Engineer: Here are the two chains. The target is dihydroneopterin triphosphate 2'-epimerase from an unclassified Candidatus Omnitrophota bacterium, possibly only one domain of it.
Target: MTTITIKNLKVKTIIGTNSYERKNKQEIIINIDFTYDDSIASTSDNLKDAVNYKEIENTVKAFCENSQFYLLERLSTSLIDLIMENRVIIETAVQIEKPNALSHSDSVSITKTRKRA
The binder is a 69-residue minibinder.
Starting binder: MSAEERVAEAKRVIKKLKKYYSEKVIKNFEKRLRKIEKAIKKGDSASYEWSIRIFLKYLKILLEDAENQ

Co-folded model of the target and the binder:
Amino acid sequence: MTTITIKNLKVKTIIGTNSYERKNKQEIIINIDFTYDDSIASTSDNLKDAVNYKEIENTVKAFCENSQFYLLERLSTSLIDLIMENRVIIETAVQIEKPNALSHSDSVSITKTRKRA
Amino acid sequence: MSAEERVAEAKRVIKKLKKYYSEKVIKNFEKRLRKIEKAIKKGDSASYEWSIRIFLKYLKILLEDAENQ
């Protein structure tokens, strides 16, 4: 089993409920951990036997750039649904951070984890 | 559902998305789908099976979100 981390993926999206947020994209920071069985890829040294983390990054970035969700809960659920369509992935954790969402804190973030049943 | 059937469904979903997204965004979706179609034509089953499943899911989530707004 191996876990790949895509760390601090920065993307601009429409997220939040207030009027400014509906009209202006804001930068969010996304961290993704996904776990898969690498028993073949770790032995074969063949790219086709591994998860394509570049495609995951590109897909997540494009999805967020084209989305306009109100809630971090909805966005995080959608990202996990999307990533878990890759059936070799057995577990995914997604953290989404809004760095400027709070007046007295550095950021707010949501973390969502799903394991394949 | 076959990869060809998923491509056909993706085309139908993109057509519905035209109500909610700019021509530029729609052209980008169509460009991604054409890349997947080329991979299917080459017979690279491992590559296109994953790509078409994820892309169709992505399009369906966007459509569901747009229709519920």
What does the site look like?

Analyst: It is a mixed surface on the target. Helix residues I56, T59, A62, F63 and L82 give it a largely nonpolar middle. Target E55 and E85 bring negative charge, R74 and R87 positive charge, and the loop S67 to Y70 forms one edge. The binder meets it mostly with helix 3, from W50 to D65, plus Y21 from a loop. Everything we discuss, structures and verdicts alike, is a prediction model's reading of the interface; nothing here was measured at the bench.

Engineer: Round one is a single mutation, S47→Q, near the start of binder helix 3. Is the target predicted to be bound better with it?

Analyst: No, about the same by prediction, so the running best stays as it is. Neither S47 nor Q47 holds a steady contact with the target. Binder Y58 picks up a hydrogen bond to the backbone of target A62, but that brings no predicted gain. A longer polar side chain probably changes little where it has no steady partner.

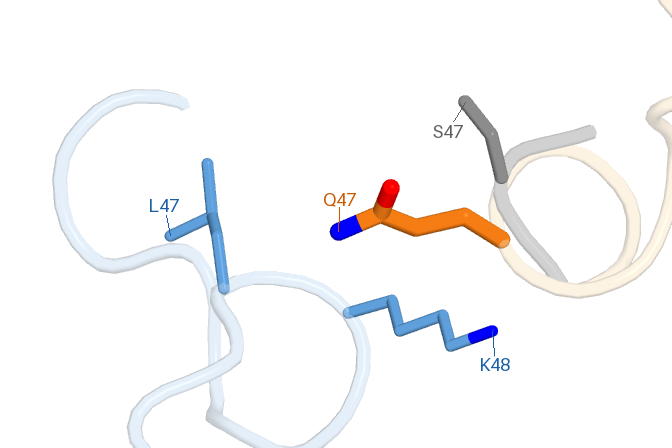
S47→Q on the binder, with target L47 and K48; the old side chain is gray, the new one orange and the target's residues blue. Here and below, any dashes link polar atoms that lie close in one sampled model; a bond that most other predictions lack is treated as absent in the text.

Engineer: Next, V25→N on helix 2 together with W50→S on helix 3. Is the pair an upgrade over the running best for predicted binding?

Analyst: It's a predicted sideways move, and neither mutation is kept. W50 lies against target N52, E55, I56 and N86, while S50 only grazes N86. Position 25 makes slight contact with target N66 either way. The tryptophan's broad contact therefore seems to be worth little, though the two changes were made together. Y58 again gains the hydrogen bond to the A62 backbone.

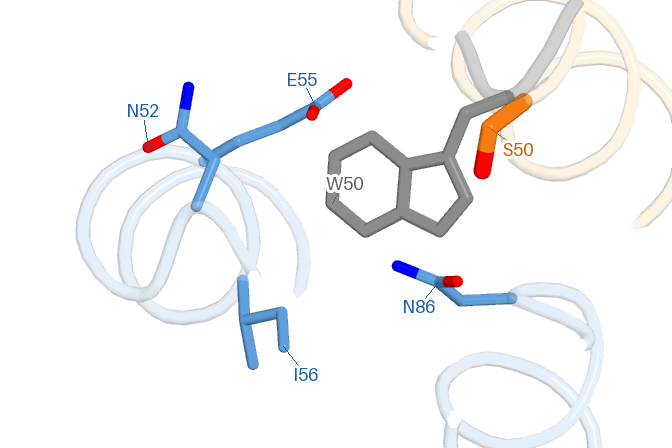
W50→S on the binder, with target N52, E55, I56 and N86.

Engineer: Now S51→K and I54→H, both on helix 3. Is this variant predicted to bind more tightly or more loosely than the running best?

Analyst: More loosely, by prediction, and the running best stands. Before the change, S51 hydrogen-bonds to target E55 and I54 rests on target T59 and E85. For the variant, the model settles on no trustworthy placement, so there are no new contacts to read. Histidine is more polar than isoleucine, which may suit position 54 poorly, but the pair can't be separated.

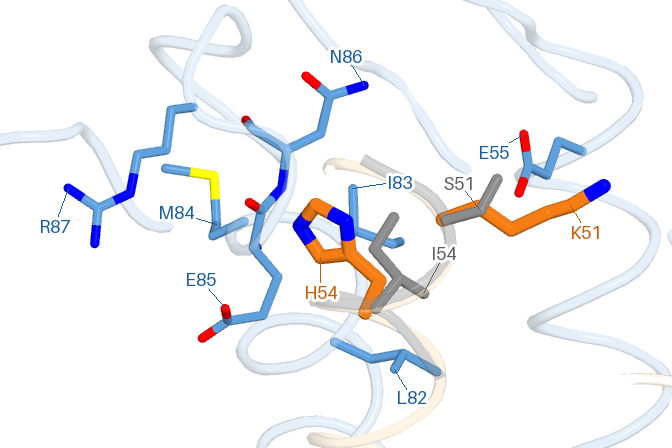
S51→K and I54→H, the variant laid onto the earlier design's pose, with target E55, E85, N86 and R87 among the residues drawn.

Engineer: R53→W on helix 3 and Q69→W at the C-terminal end. How would you characterise their impact on the predicted bound state?

Analyst: It is destabilised, according to the model, and both mutations are dropped. R53 forms a salt bridge with target E85 and lies along target R87, despite the like charge there. Q69 makes only light contact with target Q68 and Y70. The variant's placement is too uncertain to show what replaces these. Tryptophan cannot supply the positive charge that faces E85, a plausible part of the loss.

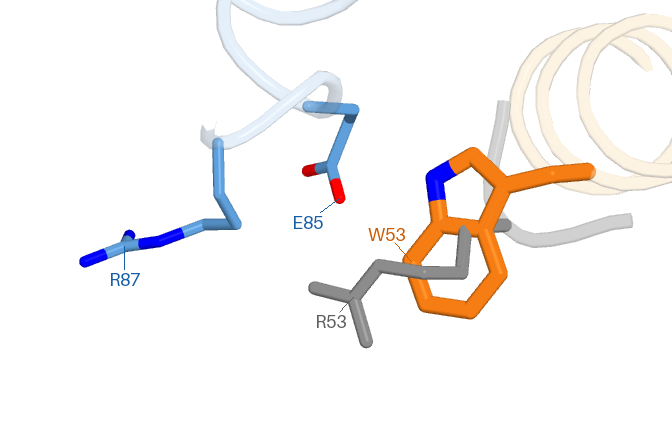
R53→W on the binder, with target E85 and R87.

Engineer: R53→W comes back, this time with I61→F, also on helix 3. Does the binder bind better in the predictions?

Analyst: No, it is predicted to be worse, so R53 and I61 both stay. I61 sits against target F63 and S78, and again the model gives the variant no dependable pose. The lost charge at position 53 is a likely contributor here too. Whether the bulkier F61 also hurts can't be told from this pair.

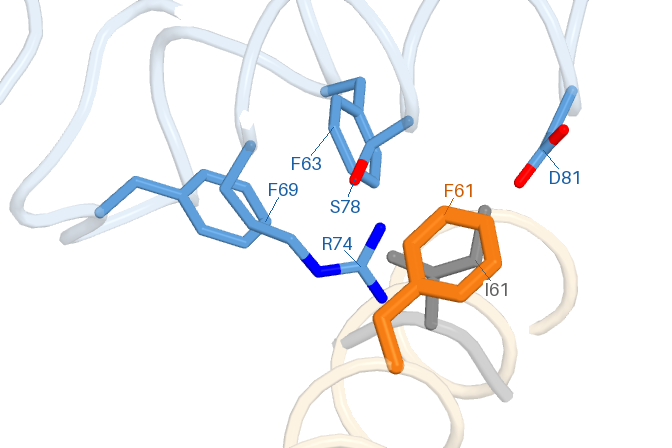
I61→F on the binder, with target F63, F69, R74, S78 and D81.

Engineer: W50→A and I61→L, both on helix 3. Is that an upgrade in predicted binding?

Analyst: Yes, a large predicted upgrade, and both mutations are carried forward. A50 has no steady target contact, whereas L61 keeps the contacts with target F63 and S78. Around them, I54 gains contact with target N86, Y58 with L82 and D65 with S67, while the S51 hydrogen bond to E55 disappears. Trimming the large tryptophan may let the neighbours settle closer, but the credit belongs to the pair.

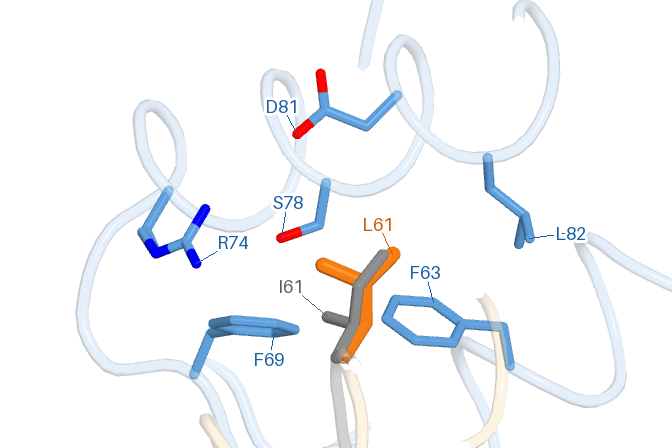
I61→L on the binder, with target F63, F69, R74, S78, D81 and L82.

Engineer: From that new running best, F29→W on helix 2 and E64→I on helix 3. Tighter or looser, as predicted?

Analyst: Tighter, and by a wide margin in the predictions, so both are kept. The contacts don't explain it. E64 has a salt bridge with target R74, and I64 gives that up for a slight touch. W29, like F29 before it, only brushes target N66. What can be said is that the E64 salt bridge is not essential to the predicted binding.

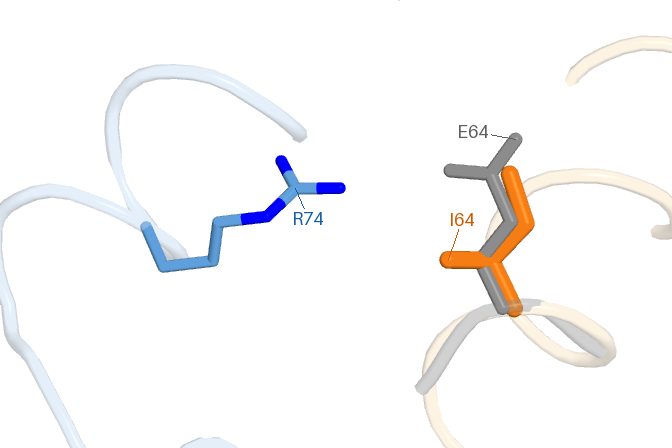
E64→I on the binder, with target R74.

Engineer: A single mutation now, Y58→F, in the middle of helix 3. What is its impact on the predicted bound state?

Analyst: The bound state is stabilised in the model, a plain gain, and F58 joins the running best. Y58 touches target A62, F63 and L82 and hydrogen-bonds to N66. F58 loses that bond and the L82 contact, keeps A62 and F63, and adds T59. Elsewhere R32 gains a hydrogen bond to T59, A50 reaches N86 and I54 reaches T59. A ring without the polar hydroxyl probably suits the nonpolar A62 and F63 better.

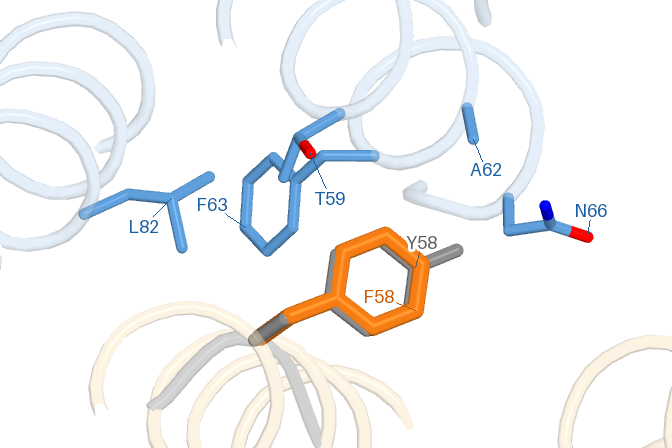
Y58→F on the binder, with target T59, A62, F63, N66 and L82.

Engineer: Four together: Y21→L in the loop, then I54→V, F58→D and L61→F on helix 3. Is the target bound better, by prediction?

Analyst: No, far worse by prediction, and none is kept. The running best has Y21 on target N66, with a hydrogen bond to its backbone, I54 on T59, L82 and E85, F58 on T59, A62 and F63, and L61 on F63 and S78. The variant has no reliable pose. A negative charge at position 58, facing nonpolar A62 and F63, is a likely problem, but four changes share the blame.

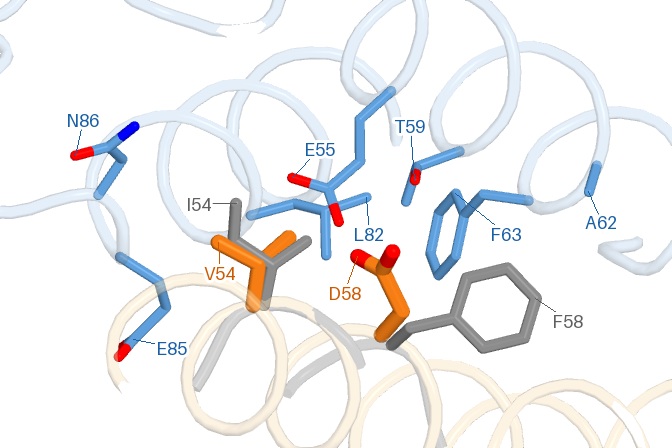
I54→V and F58→D, the variant laid onto the earlier design's pose, with target T59, A62, F63, L82 and E85 among the residues drawn.

Engineer: Another four: R53→L, F58→A and L61→I on helix 3, and Q69→F at the end of the chain. An upgrade?

Analyst: No, a large downgrade in the predictions, and all four are dropped. L53 loses the salt bridge and barely meets target E85. A58 keeps F63 but not T59 or A62, and F69 gives up Q69's hydrogen bonds to target R22, Y70 and the Q68 backbone. I61 holds the same contacts as L61. R32 and K35 gain salt bridges with target E55, yet the K57 salt bridge with E85 goes. Much smaller A58 probably covers too little surface, though this was a group change.

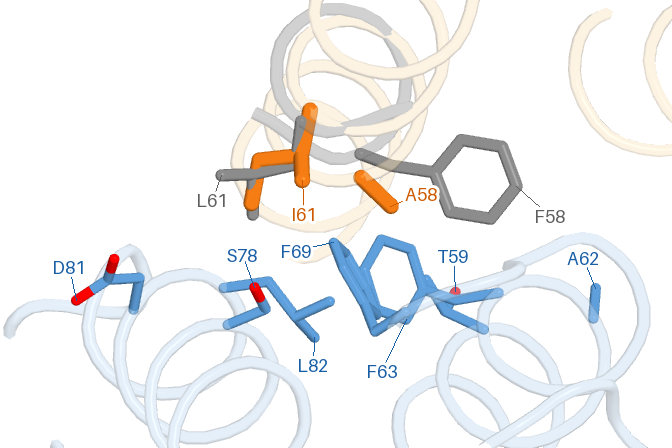
F58→A and L61→I on the binder, with target T59, A62, F63, S78 and L82 among the residues drawn.

Engineer: A46→Q, S47→Q, I54→M and D65→N, all on helix 3. More tightly or more loosely, in the model?

Analyst: More tightly, a plain predicted gain, and all four are carried forward. M54 now lies on target E55, I56, T59 and L82, giving up I54's contact with E85. Q47 touches target K48, and Q46 touches nothing steadily. N65 keeps Q68 and F69 but loses S67, and L61 adds L82. Methionine's longer nonpolar chain plausibly helps at position 54, though the gain belongs to the set.

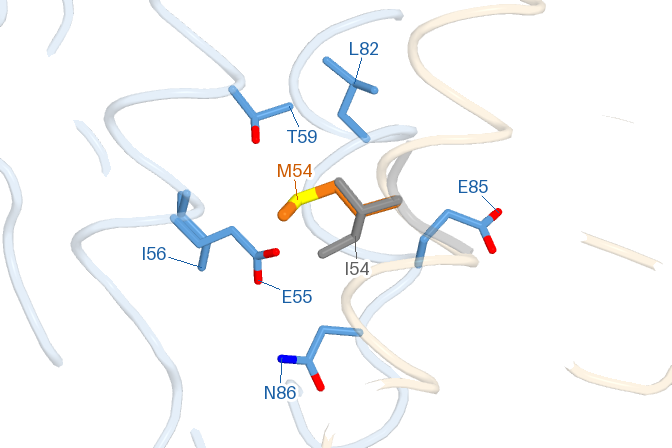
I54→M on the binder, with target E55, I56, T59, L82, E85 and N86.

Engineer: F58→W alone. How does it affect the predicted bound state?

Analyst: It is destabilised in the prediction, so F58 stays. This happens even though W58 gains contacts: it keeps T59, A62 and F63, adds L82, and hydrogen-bonds to the T59 backbone. In exchange, R32 loses its hydrogen bond to T59 and M54 loses its contact there. The larger ring is perhaps crowding its neighbours.

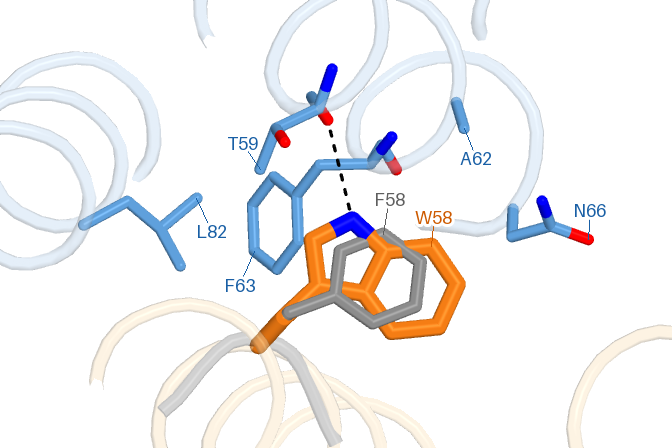
F58→W on the binder, with target T59, A62, F63, N66 and L82.

Engineer: V25→S and W29→Y on helix 2, with F58→L and L62→Y on helix 3. Better binding, by prediction?

Analyst: No, far worse as modelled, and the running best is unchanged. W29 rests on target N66, but Y29 has no steady contact, and S25 loses V25's slight one. L58 keeps F63 and gains L82 while losing T59 and A62. Y62 gains a hydrogen bond to the A62 backbone but leaves S67. Y21 also lets go of N66, and M54 of T59. Leucine lacks the aromatic ring of F58, which may matter, but nothing here isolates it.

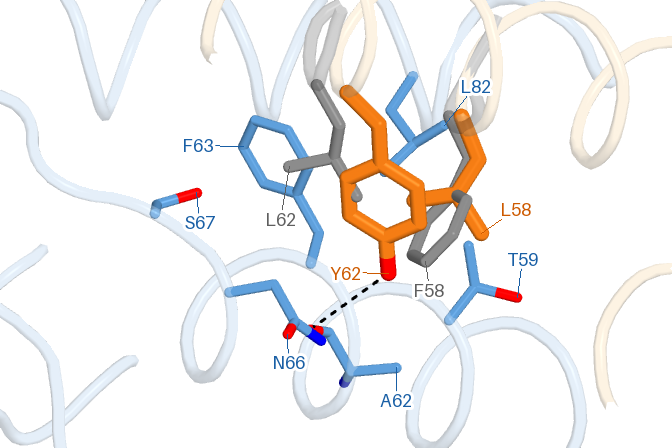
F58→L and L62→Y on the binder, with target T59, A62, F63, N66, S67 and L82.

Engineer: Y21→M in the loop, with A50→L, R53→K and M54→Q on helix 3. Is this set an upgrade?

Analyst: No, a predicted downgrade, and the set is dropped. M21 keeps its contact with target N66 but not the hydrogen bond, and L50 stays on N86 as A50 does. K53 still touches E85, though without the salt bridge and without R87. Q54 touches only E85, leaving E55, I56, T59 and L82. A polar glutamine is probably a poor match for that nonpolar patch, but four changes are mixed here.

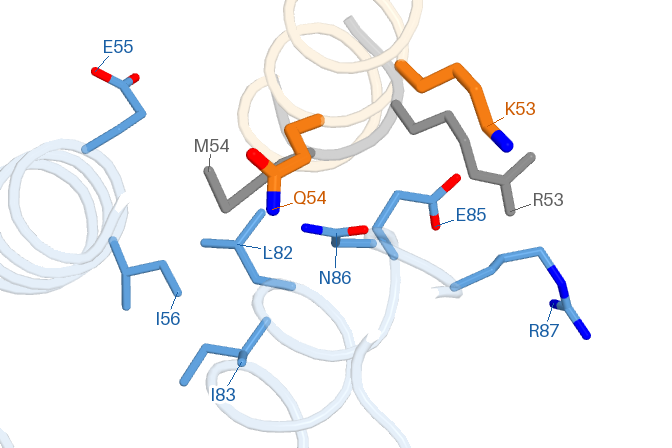
R53→K and M54→Q on the binder, with target E55, I56, L82, E85 and R87 among the residues drawn.

Engineer: Y21→F in the loop, with K57→T, N65→D and N68→R on helix 3. Tighter or looser, as predicted?

Analyst: Neither; it is predicted to bind about as well, so nothing is carried forward. F21 keeps N66 but loses the hydrogen bond to its backbone. T57 trades K57's salt bridge with E85 for a hydrogen bond and adds D81. D65 regains S67, while R68 sits near target R74, a like charge. Small gains and losses may be cancelling out.

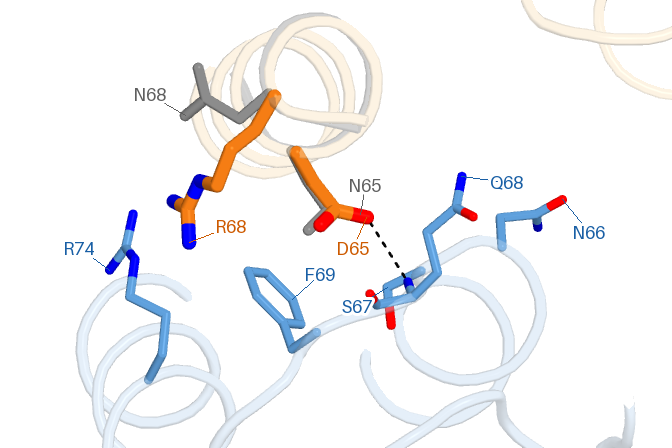
N65→D and N68→R on the binder, with target N66, S67, Q68, F69 and R74.

Engineer: R53→H and M54→K, neighbours on helix 3. What is the impact on the predicted bound state?

Analyst: It is strongly destabilised in the model, and both are rejected. R53 has its salt bridge and backbone hydrogen bond with target E85, and M54 covers E55, I56, T59 and L82. The variant has no pose firm enough to show replacements. A charged lysine beside I56 and L82 is likely costly, though H53 changes at the same time.

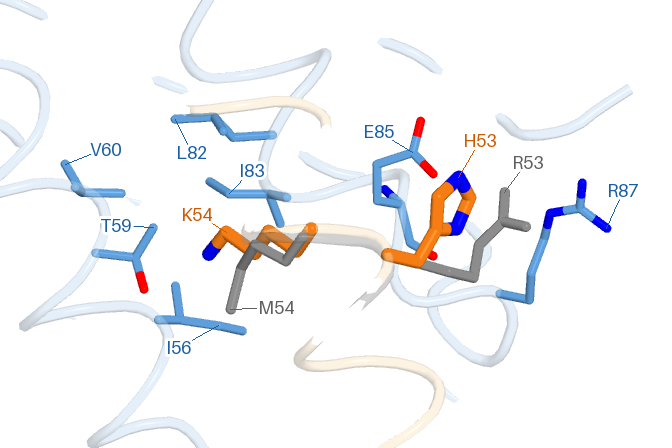
R53→H and M54→K, the variant laid onto the earlier design's pose, with target I56, T59, L82, E85 and R87 among the residues drawn.

Engineer: So which design comes out on top?

Analyst: The one with F29→W, A46→Q, S47→Q, W50→A, I54→M, Y58→F, I61→L, E64→I and D65→N. It is predicted to bind far better than the start, with a confidently modelled interface.
Best design: MSAEERVAEAKRVIKKLKKYYSEKVIKNWEKRLRKIEKAIKKGDSQQYEASIRMFLKFLKLLLINAENQ

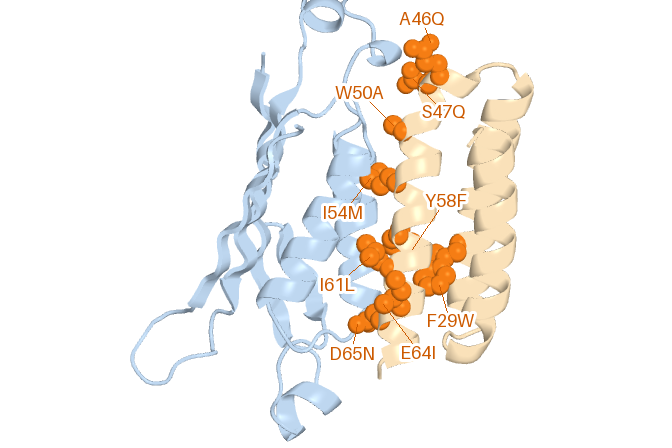
The whole final complex, target pale blue and binder pale orange, with the side chains that differ from the start as orange spheres.

Engineer: What does this target want from a binder?

Analyst: The predictions favor a nonpolar stretch along helix 3, with charge at its edge. Position 58 is the clearest lesson, because two mutations were tried there alone: phenylalanine beats tyrosine, and tryptophan falls behind phenylalanine. Aspartate, alanine and leucine appear there only in losing groups.

Position 54, over target I56, T59 and L82, seems to want a flexible nonpolar chain such as methionine. Histidine, glutamine and lysine all sit in losing sets, as does the shorter valine. At position 61, leucine against F63 and S78 is the safest choice, while phenylalanine appears only in losing sets.

Position 53 should probably stay arginine, facing E85. Tryptophan, leucine, lysine and histidine all coincide with losses, though never alone. Position 50 does not need a large side chain: alanine is in the best design, and serine in place of tryptophan comes out level.

Other positions look more forgiving. Position 65 accepts asparagine or aspartate, and position 21 may tolerate phenylalanine in place of tyrosine. Isoleucine at 64 and tryptophan at 29 came in together with a large predicted gain that the contacts don't explain, so keep both but don't build a rule on either. Above all, avoid putting charged or strongly polar groups over the nonpolar middle, and don't assume that more contacts mean better predicted binding: W58 gained some and still lost.